Designing a nanobody against a Planctomycetaceae ABC transporter

The target is a protein from Planctomycetaceae annotated as an ABC transporter, and the sequence used here may be just one domain of it.

Target sequence: MKFQLVLQFNGAVISDYDSLVDLESVLIDQIQVDGKTIVDGHDFGSSEMNLFMTVDDPAKVLSQIRTQIEHPLMNRFKAGYRPVSEDGFHAIWPESLHEFSIK

The binder was a nanobody, a single antibody domain whose three variable loops are called CDR1, CDR2 and CDR3.

Starting nanobody: QVKLQESGGGLVQPGGSLRLSCASSVPVSSIYFMGWYRQAPGKQRELVAGIDSSGKTLYADSVKGRFTISRDDAKNTVFLQMNSLTTEDTAVYYCNAYRRYTGRLDRYWGQGTQVTVSS

This is the structural model for those sequences.
Amino acid sequence: MKFQLVLQFNGAVISDYDSLVDLESVLIDQIQVDGKTIVDGHDFGSSEMNLFMTVDDPAKVLSQIRTQIEHPLMNRFKAGYRPVSEDGFHAIWPESLHEFSIK
Amino acid sequence: QVKLQESGGGLVQPGGSLRLSCASSVPVSSIYFMGWYRQAPGKQRELVAGIDSSGKTLYADSVKGRFTISRDDAKNTVFLQMNSLTTEDTAVYYCNAYRRYTGRLDRYWGQGTQVTVSS
């Protein structure tokens, strides 16, 4: 019943890191208050950063984020989700995205 | 309230080395991310090195291979080893910590320590 929703950002991780943490804080303040979504944190690699959330409905929460959140990184992400018990991701954003994975 | 205290700055010749320390008033193992930022005169503060709670590190390209961030949990201290220094590294260096709680993120800064690379 619970899903992991992931927002993924490509680019120069060092220059975007503070912006990522700011977005995490914004999601805590504006999305997590719905009582059904948990903002779990982020990770980073050499060229990607990921924000993790636990949600009941990935499509609904993604739509909420895209419509409610004003942030520079919201123009630059792709998203995937999976049931928390499973390893494989389903691509969900942008609509043309066919595959999603975390490196 | 997290208090951060930097030390180890100073004057050094090009090609030299310095080691900066940032002592924390709380266990560094509990801190979400600790970073070293620098600010040269007239420039914005920029992140140069960071380390997260799992020990994963992040470096600016301009310092990669020359600077090493490390953490000593027993001393509640984060270090920045700076080697092969150039005049471009002259700046005030600030320690920063993000602390994550259920329901919020807090950010803390030290007072800064001056690093001057000059012949």

Residues are numbered sequentially along each chain, without an antibody numbering scheme. The target site consisted of helical residues between Val13 and Gln32 and a neighboring strand from Val39 to Phe44. It mixed hydrophobic side chains, including Ile14, Tyr17, Val21 and Phe44, with acidic ones such as Asp18 and Glu24. The starting nanobody met it with all three loops and with framework residues Tyr37 and Leu47.

Every structure described here, and every gain, loss or lack of change in binding, was computed rather than measured. Each mutant carried one replacement in the nanobody and was compared with the best design so far.

1. L105I, in CDR3, improved predicted binding. The leucine had rested against the target's Glu24 and Ser25, and isoleucine kept both while reaching Val21 and Ile28. Its branch lies closer to the backbone, a shape that seemed to suit this hydrophobic stretch of helix. The backbone of nanobody Thr102 also gained a hydrogen bond to target Gln32. L105I was carried forward.

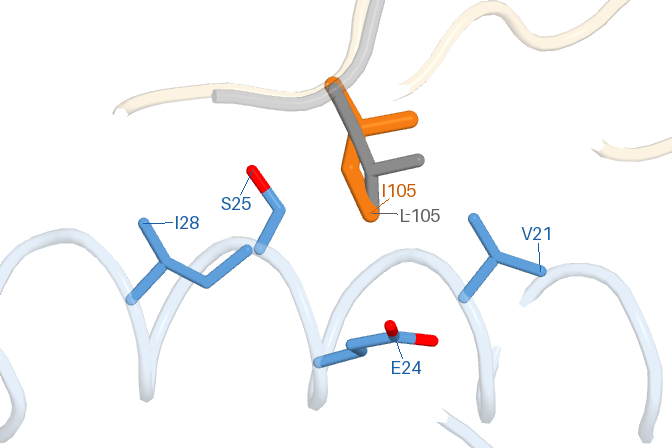
L105I beside target Val21, Glu24, Ser25 and Ile28, with the old side chain in gray, the new one in orange and target residues in blue. The close-ups each come from a single predicted structure, whose polar contacts are dashed; only those that persist from model to model count as bonds in the text.

2. L58W, in CDR2, sharply reduced predicted binding. Leu58 had nestled among the target's Val13, Ile14, Tyr17 and Phe44. Tryptophan is hydrophobic too, but its rigid double ring may have been too large for that space. The mutant could not be placed reliably on the target, so crowding remained an inference.

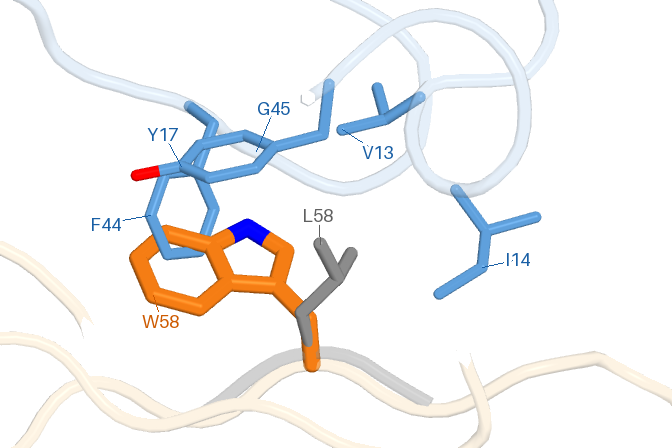
L58W laid onto the earlier design's pose, near target Val13, Ile14, Tyr17 and Phe44.

3. With K56Y, also in CDR2, predicted binding was greatly reduced. Lys56 had lain against target Phe44 and formed a hydrogen bond to its backbone. A stiff tyrosine probably could not copy the way a flexible lysine did both jobs, although no dependable model of the complex emerged to show this.

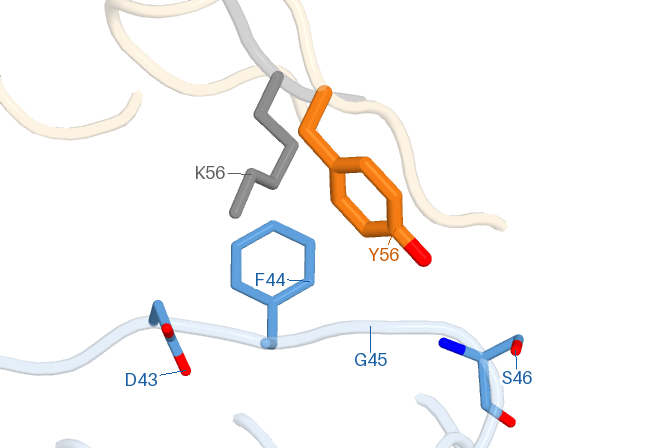
K56Y with target Asp43, Phe44, Gly45 and Ser46.

4. L58M left predicted binding essentially unchanged. Methionine gave up the leucine's contact with target Val13 but still covered Ile14, Tyr17 and Phe44. Being nonpolar, flexible and close to leucine in size, it apparently fitted where tryptophan had not. The best design so far kept Leu58.

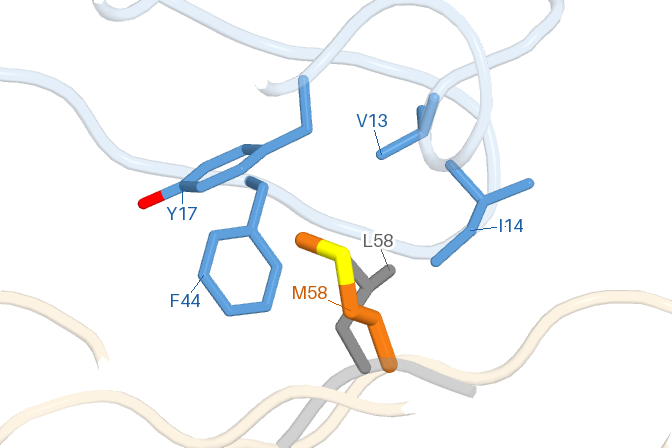
L58M among target Val13, Ile14, Tyr17 and Phe44.

5. D52F, in CDR2, reduced predicted binding by a wide margin. The aspartate had sat against target Phe44, whereas the phenylalanine met Tyr17 instead. Nanobody Tyr32 also lost its contact with target Glu24 and its side-chain hydrogen bonds to Glu24 and His42. The bulky ring appeared to shift the interface, at a cost that a new bond from the nanobody's Gly103 backbone to target Gln32 did not repay.

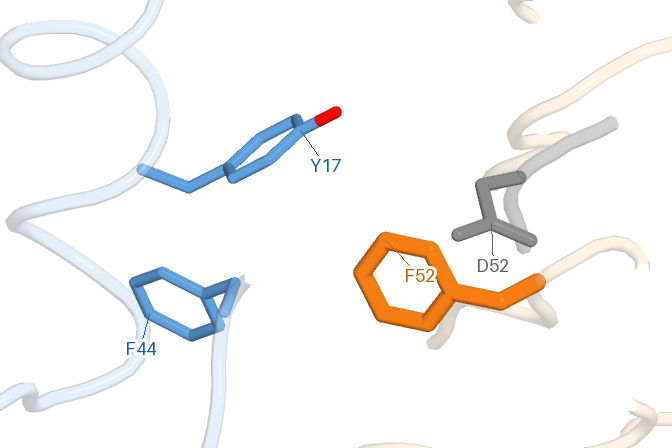
D52F next to target Tyr17 and Phe44.

6. Predicted binding was reduced by Y98L, in CDR3. Tyr98 had leaned on target Val21 and formed a hydrogen bond to Asp18. Leucine preserved the Val21 contact but had no hydroxyl to offer the acid, which probably contributed to the decline. Nanobody Leu58 also slipped away from target Val13.

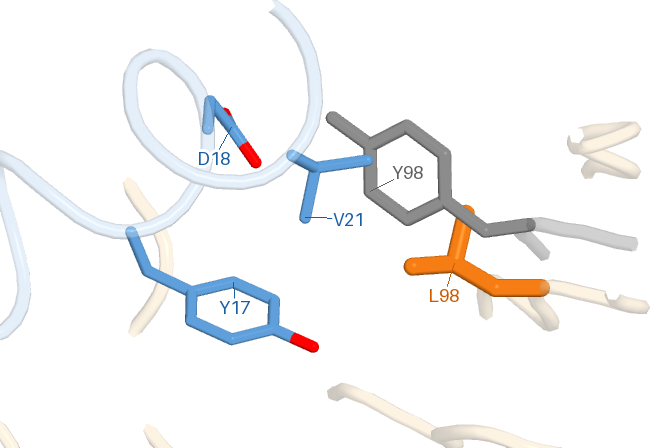
Y98L facing target Tyr17, Asp18 and Val21.

7. Y98M greatly reduced predicted binding. Like leucine, methionine retained target Val21 and lost the bond to Asp18, suggesting that hydrophobic contact alone was not enough here. The link from the nanobody's Thr102 backbone to target Gln32 disappeared too, though the contacts did not clearly explain why methionine fared worse than leucine.

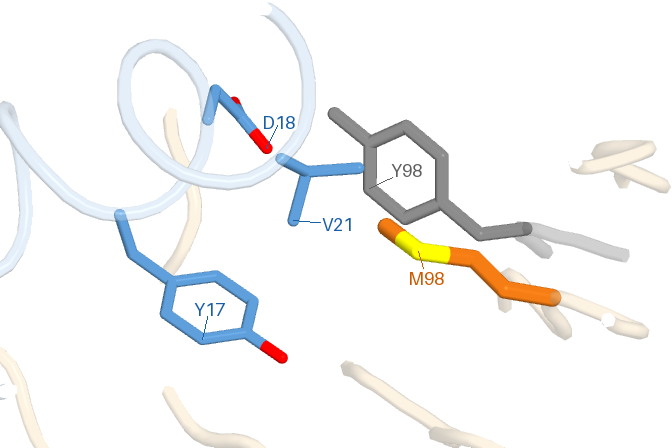
Y98M with target Tyr17, Asp18 and Val21.

8. For Y32H, in CDR1, predicted binding was sharply reduced. Tyr32 had bridged the target's helix and strand, pressing against Glu24 and His42 and making hydrogen bonds to both side chains and to the His42 backbone. Histidine only grazed His42, presumably because it was too short to span the gap. The loss spread, as nanobody Leu58, Thr102 and Ile105 parted from target Val13, Gln32 and Val21, respectively.

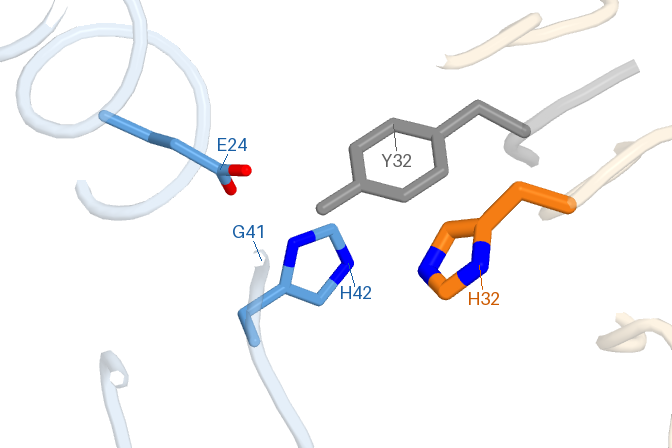
Y32H near target Glu24, Gly41 and His42.

9. F33I, in CDR1, brought a large reduction in predicted binding. Phe33 had lain against two target rings, Tyr17 and Phe44. Isoleucine touched both and added His42, while nanobody Arg100 picked up target Asp40. However, the nanobody lost the hydrogen bonds from Lys56 to the target's Phe44 backbone and from Thr102 to Gln32, plus the contact of Leu58 with Val13. The precise shape of phenylalanine may have helped hold these neighbors in place.

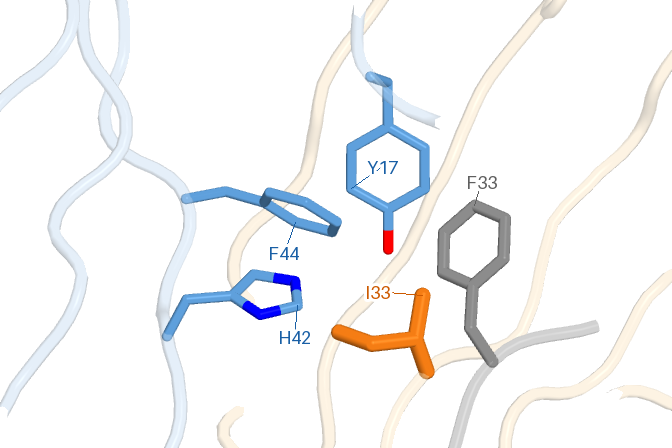
F33I against target Tyr17, His42 and Phe44.

10. With G103Y, in CDR3, predicted binding was improved. Glycine had only brushed target Ile28, and tyrosine made similarly light contact with Ile28, Asp29 and Gln32. The ring may have covered a little more of the helix or steadied the loop, but such faint contacts did not establish a cause. G103Y joined L105I in the best design so far.

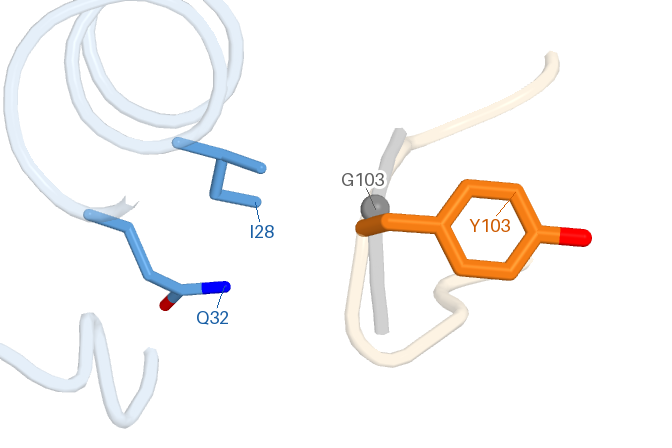
G103Y beside target Ile28 and Gln32.

11. I105S greatly reduced predicted binding. Serine formed a hydrogen bond to target Ser25 but gave up the isoleucine's contacts with Val21, Glu24 and Ile28. Nanobody Tyr98 moved toward target Glu24 and His42, while Tyr32 lost its side-chain bonds to both. A small polar group seemed a poor exchange for hydrophobic cover of the helix.

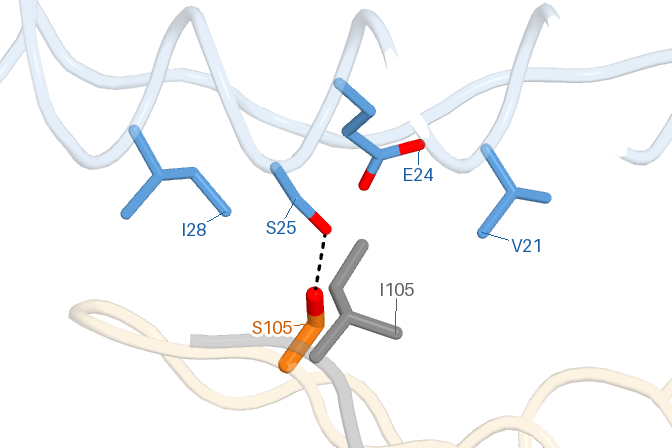
I105S with target Val21, Glu24, Ser25 and Ile28.

12. L58M, now in a design containing Tyr103, again left predicted binding about the same. As before, methionine held the target's Ile14, Tyr17 and Phe44 and let go of Val13, suggesting that this one contact was dispensable. Leucine stayed.

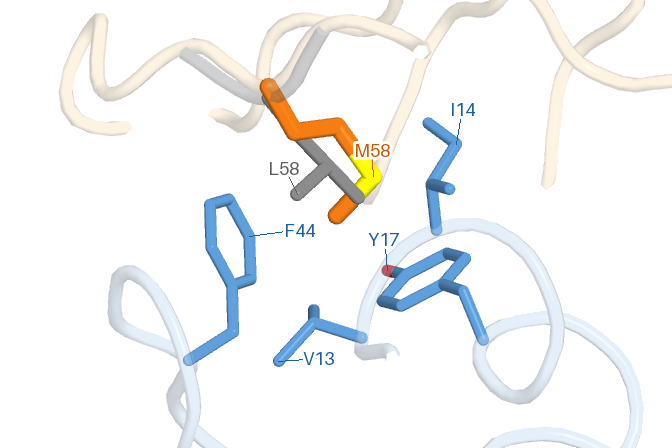
L58M in the Tyr103 background, with target Val13, Ile14, Tyr17 and Phe44.

13. Predicted binding was heavily reduced by I105K, and the mutant had no trustworthy placement on the target. Isoleucine had touched target Glu24, which might seem to invite a positive charge, but it had also covered Val21 and Ile28. Together with the serine result, this suggested that the position needed a compact nonpolar side chain more than a polar partner.

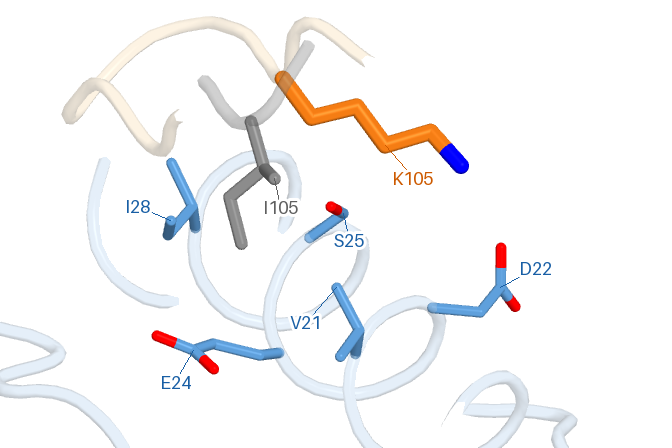
I105K laid onto the earlier design's pose, near target Val21, Asp22, Glu24, Ser25 and Ile28.

14. Y98T left predicted binding much reduced. In the best design so far, Tyr98 touched target Tyr17 and Val21 and bonded to Asp18. Threonine scarcely reached Val21, and nanobody Leu58 lost target Tyr17 as well. Threonine does carry a hydroxyl, but apparently too near the backbone to help. All three replacements here had lost the Asp18 bond, pointing to a need for both reach and a polar tip.

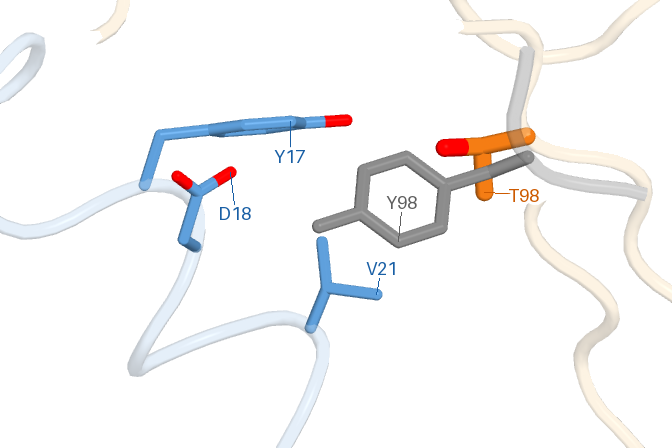
Y98T opposite target Tyr17, Asp18 and Val21.

15. F33Y sharply reduced predicted binding. Adding just a hydroxyl left the ring against target Tyr17 but no longer against Phe44. Nanobody Lys56 traded its bond to the Phe44 backbone for a salt bridge with target Asp43. Both replacements of Phe33 had thus broken the same backbone bond, which suggested that a plain phenyl ring best supported this part of the interface.

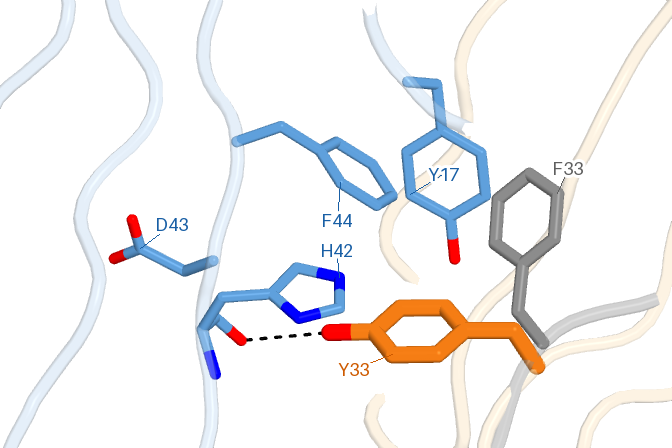
F33Y with target Tyr17, His42, Asp43 and Phe44.

16. With L58S, predicted binding was reduced. Of the leucine's partners on the target, serine kept Phe44 and lost Val13, Ile14 and Tyr17, while nanobody Asp52 drew away from Phe44. Serine was probably too small and polar for the patch. With tryptophan disfavored and methionine tolerated, a medium-sized hydrophobic residue looked the best fit.

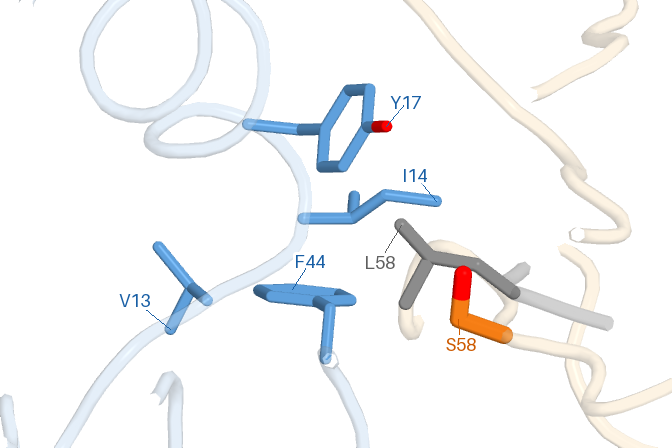
L58S near target Val13, Ile14, Tyr17 and Phe44.

17. T57S, in CDR2, made no real difference to predicted binding. Threonine and serine both had only marginal contact with target Phe44, so the missing methyl group seemed to have had little role at the interface. Thr57 was retained.

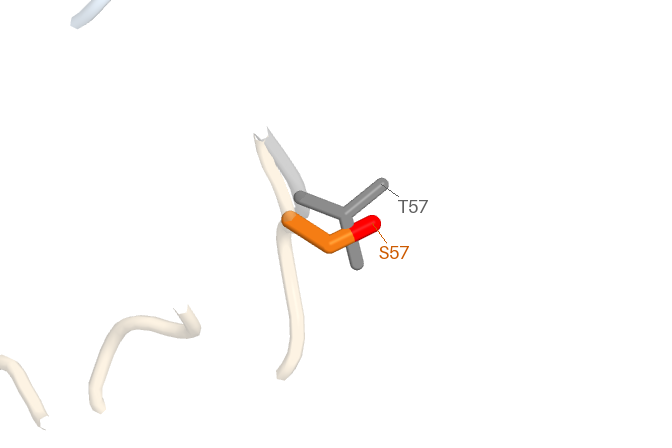
T57S, with no target residue close enough to be drawn.

18. Predicted binding was about unchanged by T102I, in CDR3. Threonine had bonded to target Gln32 through its backbone, and isoleucine did the same. Since that bond did not use the side chain, exchanging a hydroxyl for a nonpolar group plausibly mattered little. Thr102 stayed.

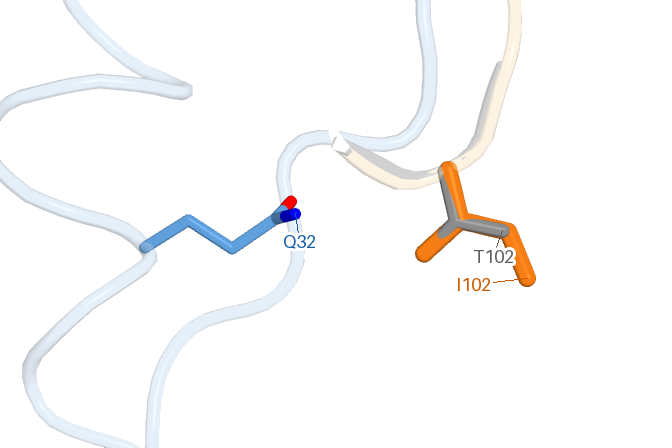
T102I beside target Gln32.

19. R104P, in CDR3, greatly reduced predicted binding, and no credible arrangement of the complex was found. Arg104 had only skimmed target Ile28, so lost contact was an unlikely explanation. Proline restricts the backbone and lacks an amide hydrogen, and it may have distorted the loop between the nanobody's Tyr103 and Ile105.

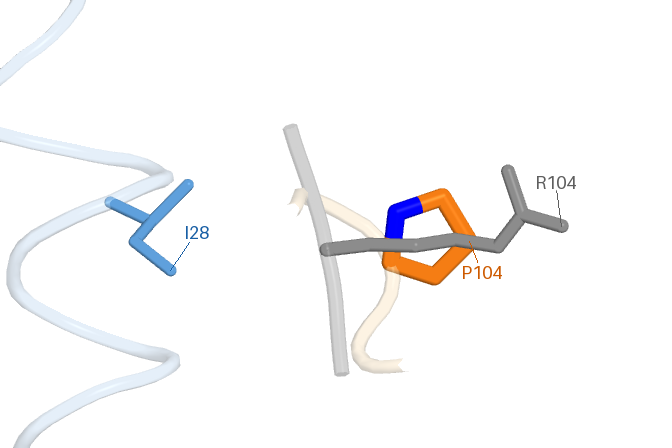
R104P next to target Ile28.

The best design overall was mutant 10, carrying G103Y/L105I. Its predicted binding was greatly improved over the starting nanobody, and its interface was modelled with confidence.

Final nanobody: QVKLQESGGGLVQPGGSLRLSCASSVPVSSIYFMGWYRQAPGKQRELVAGIDSSGKTLYADSVKGRFTISRDDAKNTVFLQMNSLTTEDTAVYYCNAYRRYTYRIDRYWGQGTQVTVSS

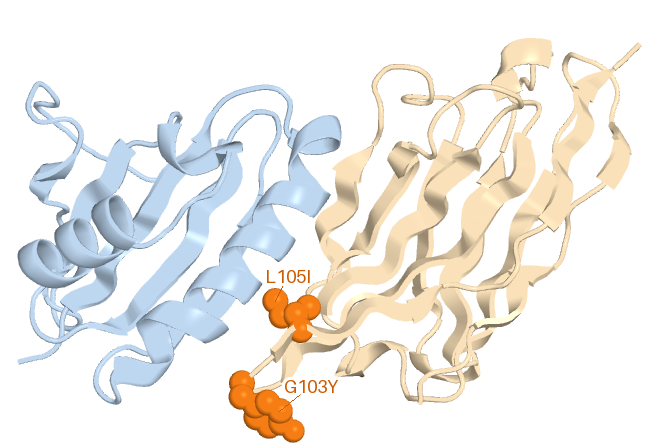
The whole final complex, with the target in pale blue, the nanobody in pale orange and the side chains of G103Y/L105I as orange spheres.

Against this target, the predictions favored closely fitted hydrophobic side chains alongside well-placed hydrogen bonds. Around the target's Ile14, Tyr17 and Phe44, that meant phenylalanine at nanobody position 33 and leucine or methionine at 58, with Asp52 and Lys56 beside Phe44. Over the target's Val21 and Ile28, it meant isoleucine at 105, with tyrosine preferred to glycine at 103 near the edge of the site.

The favored polar contacts came from tyrosines long enough to pack and bond at once: nanobody Tyr32 to target Glu24 and His42, and Tyr98 to Asp18. The models also placed nanobody Tyr37 and Arg107 on target Asp18, Arg100 on Glu24 and the Val39 backbone, and Leu47 on Ile14 and Tyr17, though these positions were never varied. Positions 57 and 102 each tolerated the one replacement tried.

The predictions argued against bulky rings at nanobody positions 52, 56 and 58, serine at 58 or 105, lysine at 105, proline at 104, and replacing Tyr32, Phe33 or Tyr98, even with a close relative. A new hydrogen bond or salt bridge did not improve predicted binding when it came at the expense of the existing fit.